Interviewer: This site on a Flavobacteriaceae thioredoxin sets a greasy patch among charged side chains, acidic and basic. How does a helical minibinder cover the one while accommodating the others?

The target sequence is MKSILITFIFLLVSICHGQNFNQEIQLENGKQFLLGKINLEGLQSDPYNAWFQSGFESYVVDKGMVSLFEKPLKDHYIKLFLGTWCGDSKREVPRFLKILEAAGFPSENIEIVALDRREGKVKTSPTFEEKGLNILRVPTMLFYKNGKEVNRIVESPIESLEEDILQIVHNRPYTPNYMQ

The starting binder is VSSSSSSRRAWRALDRLLERVLDGEDLDEEEVREIMKGFTDRQKALYRLAKRAFKRGETEAFRKLLAEQ

Predicted starting complex, target first:
């Protein structure tokens, strides 16, 4: 029984390892960043937890606004692109994820991708999740409904994260930053 | 009947306040605070959205959102 359970756990770890979540790149200057697909466990690990946990805990969610979009939000899939090296990402990502938690948004309906900062590779992923999506700034939150992108938040909110989400998921007029 | 008389009064007060906002009335902040005393977070959010909608010329989009509530 113990041997079979240990073998099964090892197989599960091997399957999960093939997905390569939370990969970390070490820079020559002693700094590091996450690259590719990541999850909350990666963001909560050292050294990223310093800014992630602080931003997450300190943000006061606009509960009134959340109550106006939490139901229609659940029909959406989200792709979140970030740089763990980017100040705008360090500010907005913890807040965004806290808002999604307050809305009861399913954790399986969001994909989080960390992008490169290295010369010649800026804002790319080795597994190409950003390809064809025109990810020019981080963070960028893409909102999908029925397999199609309906809108995005680029870099920072226009009004607030909650209000911007509300406009997007209710299909109201919303023009992302840097769009014409 | 599931709603209380105080809840119905709060929604009527909100409706009157929202019409004033959407008409572009210059509202006194102390008066608004007093009107909104006892409003839920949801009702207060609707007020903020109405102010935004008037400022941006999007009152019809706001009225549609309000009707969905």
């Amino acid at each position: 029984m113990k041997s079979i359970l240990i073998t099964f756990i090892f197989l599960l770890v091997s399957i999960c390892h093939g997905q390569n979540f939370n990969q970390e790149i070490q820079l020559e200057n002693g700094k590091q960043f996450l690259l590719g697909k990541i999850n909350l466990e990666g963001l909560q690990s050292d050294p990223y937890n310093a800014w992630f946990q602080s931003g997450f805990e300190s943000y006061v969610v606009d509960k009134g606004m959340v109550s106006l979009f939490e139901k229609p939000l659940k029909d959406h899939y989200i792709k979140l692109f970030l740089g763990t090296w980017c100040g705008d990402s360090k500010r907005e990502v913890p807040r965004f994820l806290k808002i999604l938690e307050a809305a009861g948004f399913p954790s399986e309906n969001i994909e989080i991708v960390a992008l490169d900062r290295r010369e010649g590779k800026v804002k790319t992923s080795p597994t190409f999740e950003e390809k064809g999506l025109n990810i020019l700034r981080v963070p960028t939150m893409l909102f999908y409904k029925n397999g199609k992108e309906v809108n995005r938040i680029v870099e920072s909110p226009i009004e607030s994260l909650e209000e911007d989400i509300l406009q997007i998921v209710h299909n109201r007029p919303y023009t992302p930053n840097y769009m014409q | 009947v599931s709603s209380s008389s105080s809840s119905r009064r709060a929604w009527r007060a909100l409706d009157r306040l929202l019409e004033r906002v959407l008409d572009g009335e210059d509202l006194d902040e102390e008066e608004v605070r007093e009107i909104m005393k006892g409003f839920t977070d949801r009702q207060k959010a609707l007020y903020r959205l109405a102010k935004r909608a008037f400022k941006r010329g999007e009152t019809e989009a706001f009225r549609k959102l309000l009707a969905e509530q």

Designer: It uses two helices. On helix 3, binder A45, L46 and L49 cover a surface formed by target G64, M65, L68 and L166, while arginines reach target D62, S67, E159 and E163. Helix 4 lies by target H170, R172 and P173. All structures and binding effects here are computed and would need experiments to confirm them. Each candidate is compared with the reference, the best design so far.

Interviewer: The first candidate is R52A, on helix 3. Binder R52 lies against target E159 and forms salt bridges with E159 and E163. What happens?

Designer: It is predicted to bind more weakly. Alanine only grazes E163, and although binder R56 picks up a salt bridge to that glutamate, this apparently cannot replace a side chain that reaches both acids. The starting design remains the reference.

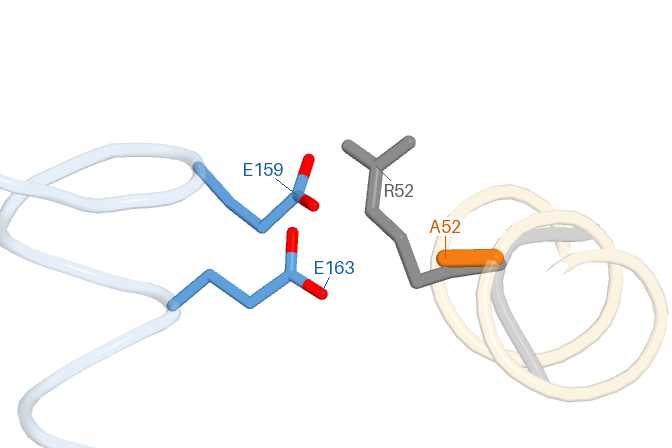
R52A beside target E159 and E163, with the old side chain gray, the new one orange and target residues blue. Each close-up shows one of several predicted models, with close polar atoms joined by dashes; only those that persist from model to model count as bonds in the text.

Interviewer: On helix 4, binder L65 rests against target H170. What about L65V?

Designer: That is computed to be unfavorable and is dropped. Valine touches target L166, H170 and R172, while binder E68 gains a hydrogen bond to H170 and binder Q69 one to the backbone of target L68. Those contacts don't explain the loss. Valine's small size and poorer fit to a helix may contribute.

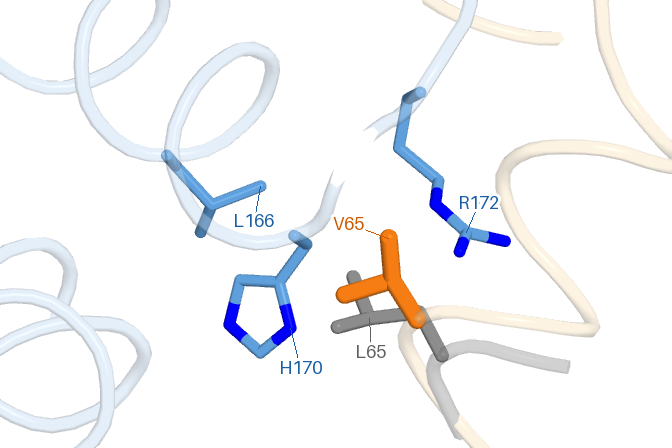
L65V with target L166, H170 and R172.

Interviewer: Take L49N with E58Y. Binder L49 nestles against target M65, E163 and L166, and binder E58, on helix 4, just brushes target P173.

Designer: The pair is predicted to destabilize the complex severely, so neither is kept. No reliable binding arrangement emerges. A polar amide in the greasy patch is a plausible cause, but the two mutations cannot be separated here.

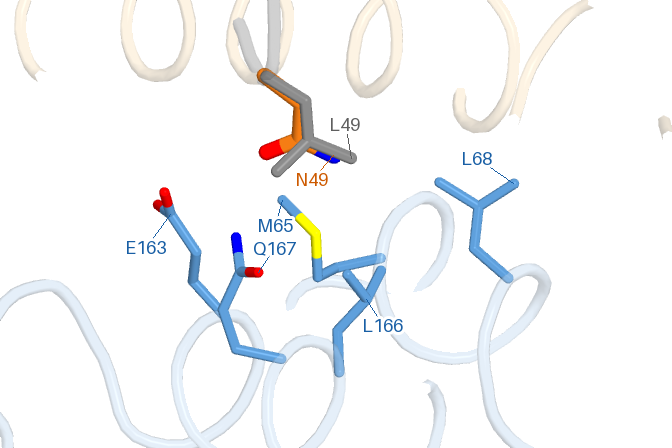
L49N overlaid on the reference pose, with target M65, L68, E163, L166 and Q167.

Interviewer: Binder K64, on helix 4, sits near target R172, positive beside positive. How does K64R fare?

Designer: Predicted binding is essentially unchanged, and the reference keeps lysine. The arginine has no lasting contact with the target. The charge is the same, and leaving the vicinity of R172 seems to bring little benefit.

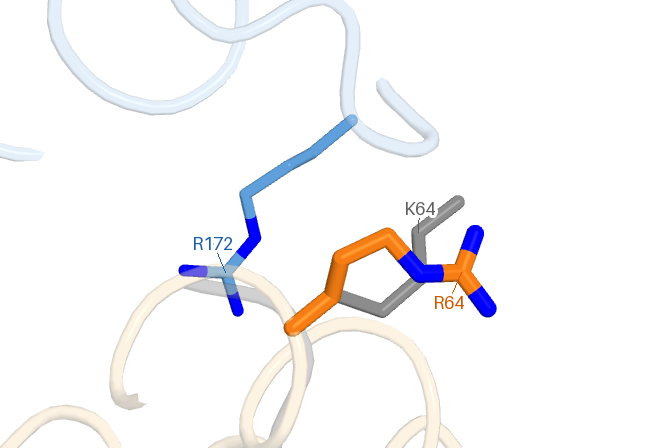
K64R with target R172.

Interviewer: And K64E with L65Q? That changes both the lysine near target R172 and the leucine against target H170.

Designer: Together they are computed to be strongly unfavorable and are discarded. The binder's placement becomes uncertain. Glutamate might be expected to suit R172, but any such benefit could be outweighed by losing the hydrophobic side chain at 65. Neither effect is isolated.

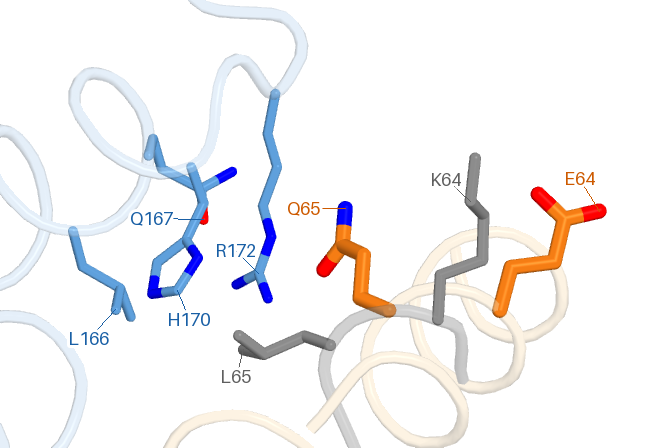
L65Q and K64E with target L166, Q167, H170 and R172.

Interviewer: What about L65F alone, again replacing the leucine that meets target H170?

Designer: It is predicted to bind more tightly and becomes the reference. The ring contacts target L166, H170 and R172. Binder A61 also settles against target P173, while binder Q69 loses its packing with target L68. Valine reaches the same residues as phenylalanine, so the difference probably lies in how fully a broad, flat ring fills the space between them.

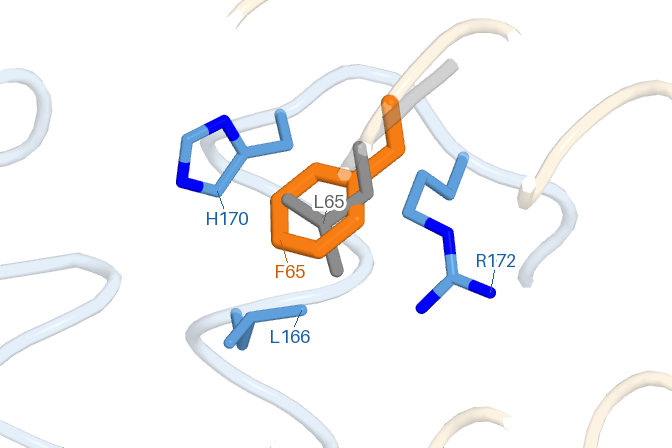
L65F with target L166, H170 and R172.

Interviewer: Consider R42W with R56Y, both on helix 3. Binder R42 hydrogen-bonds to the backbone of target S67 and leans on target L68, and binder R56 forms a salt bridge with target E159.

Designer: This candidate is predicted to bind far more weakly and is set aside. It has no dependable docked position. Bulky aromatics may be poor substitutes for flexible, charged hydrogen-bond donors at the ends of the helix, though either mutation could be responsible.

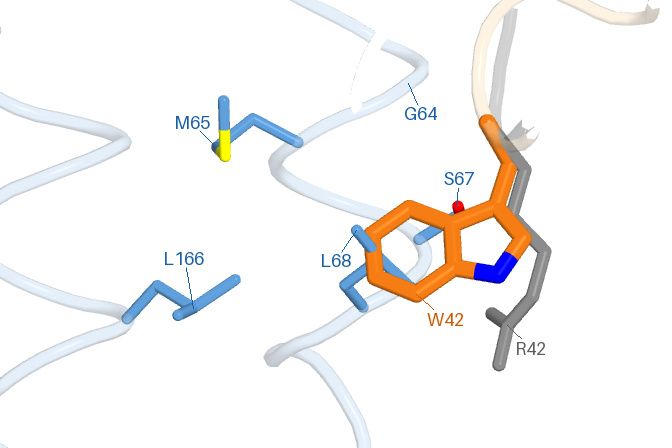
R42W overlaid on the reference pose, with target G64, M65, S67, L68 and L166.

Interviewer: Binder F39 is in a loop and has no persistent contact with the target. What does F39M do?

Designer: The computed effect is neutral, so F39 stays. Methionine doesn't engage the target either, which is consistent with a hydrophobic swap outside the interface.

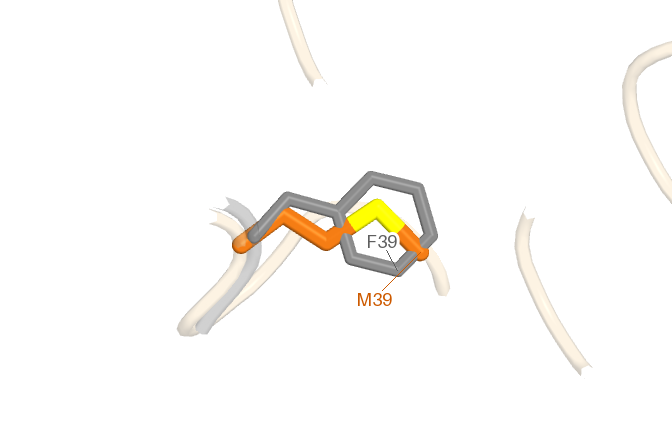
F39M, with no target residue close enough to be drawn.

Interviewer: Now L49R, replacing the binder leucine that sits against target M65, E163 and L166.

Designer: It is predicted to destabilize the complex greatly, and L49 is retained. The binder no longer docks convincingly. Although E163 offers an opposite charge nearby, arginine would probably have to bury its own charge against M65 and L166. This time the loss belongs to position 49 alone, and it fits the suspicion about asparagine.

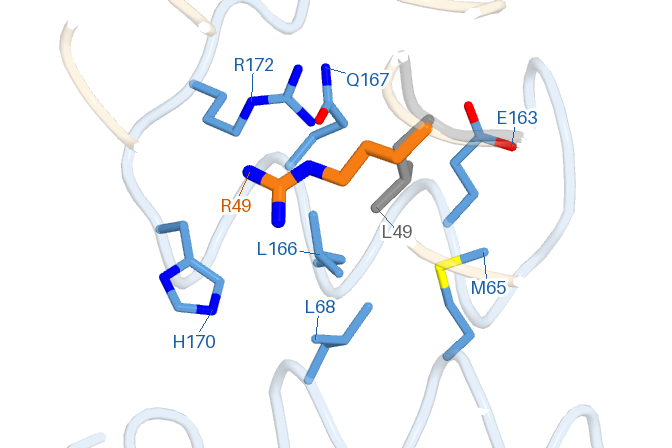
L49R overlaid on the reference pose, with target M65, L68, E163, L166, Q167, H170 and R172.

Interviewer: In the current reference, binder E58 rests against target P173. How about E58L?

Designer: That is computed to be highly unfavorable, so glutamate stays. No trustworthy pose remains, and the old contact doesn't explain why, since leucine could plausibly sit against proline too. Perhaps this position needs a polar or acidic group. It also means E58Y may have contributed to the earlier loss with L49N.

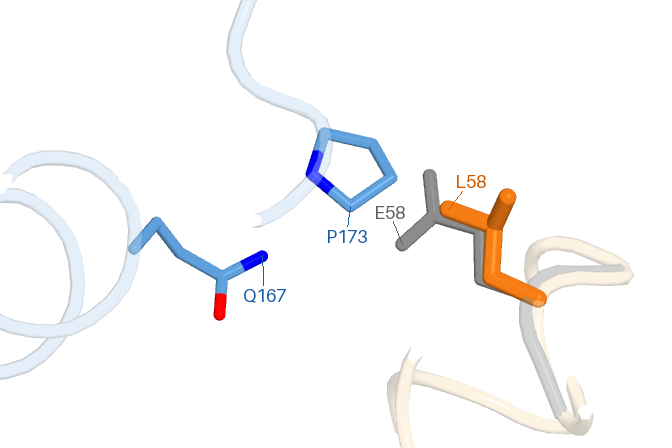
E58L overlaid on the reference pose, with target Q167 and P173.

Interviewer: Binder A61, on helix 4, also touches target P173. What comes of A61M?

Designer: Binding is predicted to stay about the same, and the reference stands. Methionine keeps the P173 contact without finding another partner, so extra hydrophobic length seems to offer little.

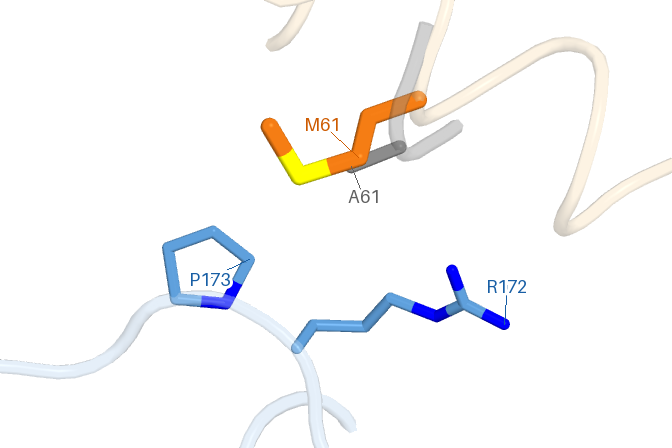
A61M with target R172 and P173.

Interviewer: Next is R52H with F54Y. Binder R52 lies along target E159 and pairs with the charges of E159 and E163, whereas binder F54, also on helix 3, has no regular target contact.

Designer: The pair is predicted to stabilize the complex, and both mutations enter the reference. H52 fits against both glutamates and hydrogen-bonds to E163, while binder R56 adds a salt bridge to E163. Y54 stays off the target. The contacts point toward histidine, but an indirect contribution from tyrosine cannot be excluded.

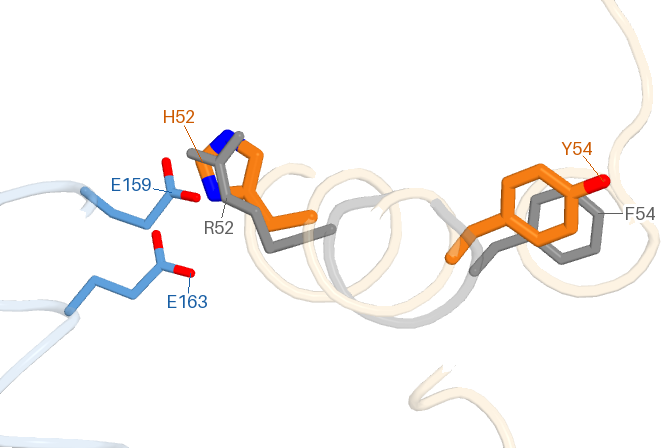
R52H and F54Y, with target E159 and E163.

Interviewer: What about R42H with Q69K? Binder R42 holds the backbone of target S67 and touches target L68, while Q69, at the binder's end, skims target L68 and H170.

Designer: Much weaker binding is predicted, and neither is carried forward. H42 still meets L68 and hydrogen-bonds to S67, but the bond to the backbone is gone. K69 only grazes L68. Arginine's reach to that backbone may matter, though the added lysine could share the blame.

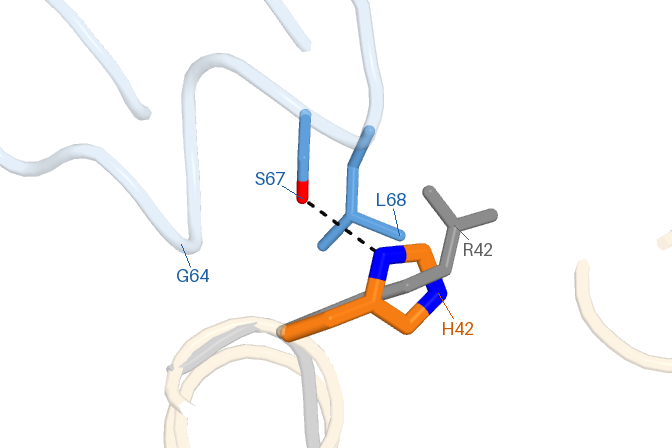
R42H with target G64, S67 and L68.

Interviewer: Binder A61 now has a backbone hydrogen bond with target R172 as well as its contact with P173. What does A61D do?

Designer: It is computed to be favorable and gives a new reference. Aspartate lies against R172 and P173 and forms a salt bridge with R172, while the backbone bond no longer appears. Since methionine makes no difference here, the gain likely comes from complementary charge rather than added size.

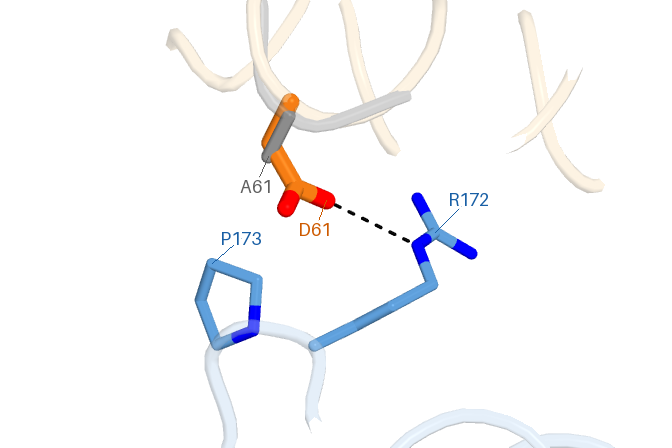
A61D with target R172 and P173.

Interviewer: And H52K? Binder H52 contacts target E159 and E163, with a hydrogen bond to E163.

Designer: Lysine is predicted to bind more weakly, so histidine stays. K52 touches both glutamates and forms salt bridges with them, and binder R56 gains packing against E159. The contacts alone don't account for the loss. A compact ring may fit better than a flexible chain, and exposed salt bridges can be worth little because water competes for the charges. With Y54 held constant, this comparison supports a role for H52 itself.

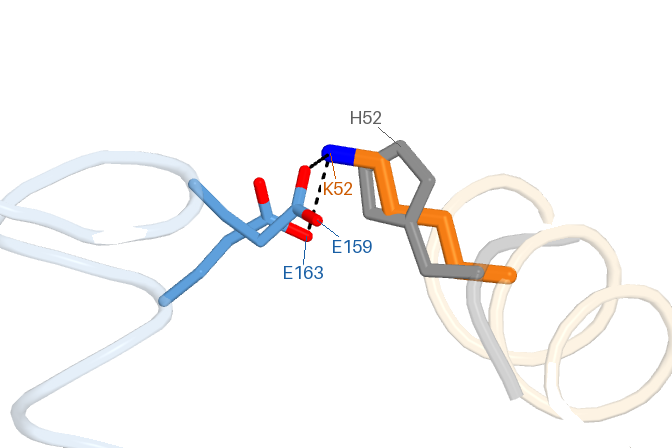
H52K with target E159 and E163.

Interviewer: What about D61Y, replacing the binder aspartate that touches target P173 and pairs with target R172?

Designer: It is predicted to destabilize the complex and is not adopted. Tyrosine keeps the P173 contact but loses R172. Binder E68 forms a salt bridge with R172 instead, apparently without making up the difference. That again suggests charge serves position 61 better than bulk.

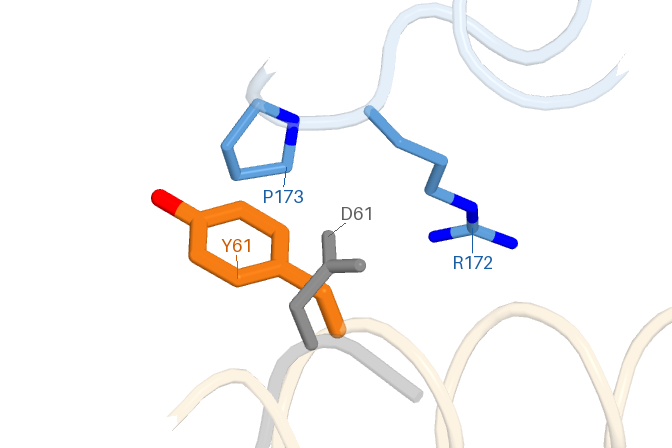
D61Y with target R172 and P173.

Interviewer: Which design comes out best overall?

Designer: The one carrying R52H, F54Y, A61D and L65F. It is predicted to bind far more tightly than the start, with a confidently modelled interface.

Its sequence is VSSSSSSRRAWRALDRLLERVLDGEDLDEEEVREIMKGFTDRQKALYRLAKHAYKRGETEDFRKFLAEQ

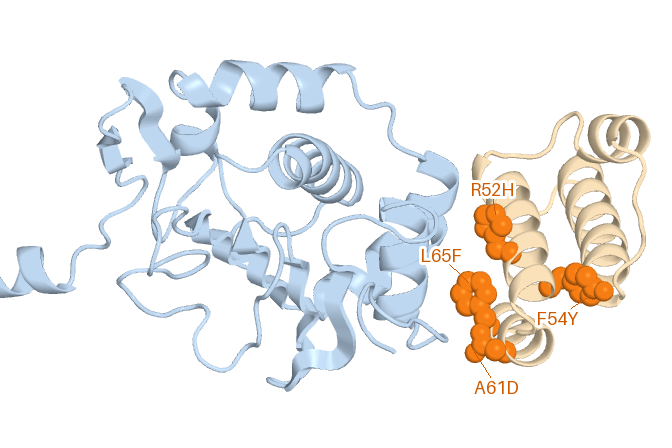
The final complex, with the target pale blue, the binder pale orange and side chains that differ from the start as orange spheres.

Interviewer: So what does this target want from a binder?

Designer: The predictions favor a hydrophobic center, with binder L49 against target M65 and L166, and a broad ring at binder 65 among target L166, H170 and R172. Binder A45 and L46 extend that surface, though neither is varied here.

Around it, they favor histidine at binder 52 against target E159 and E163, aspartate at 61 for target R172, and glutamate retained at 58 by target P173. Binder R42 reaches the backbone of target S67 and binder R56 pairs with both glutamates, but the case for keeping them rests on double mutations. Binder R48, paired with target D62, is untested.

They argue against a positive charge at binder 49, leucine at 58, valine at 65, alanine or lysine at 52, and trading the acid at 61 for an aromatic ring. An added contact or salt bridge appears to help only when the side chain also fits its surroundings.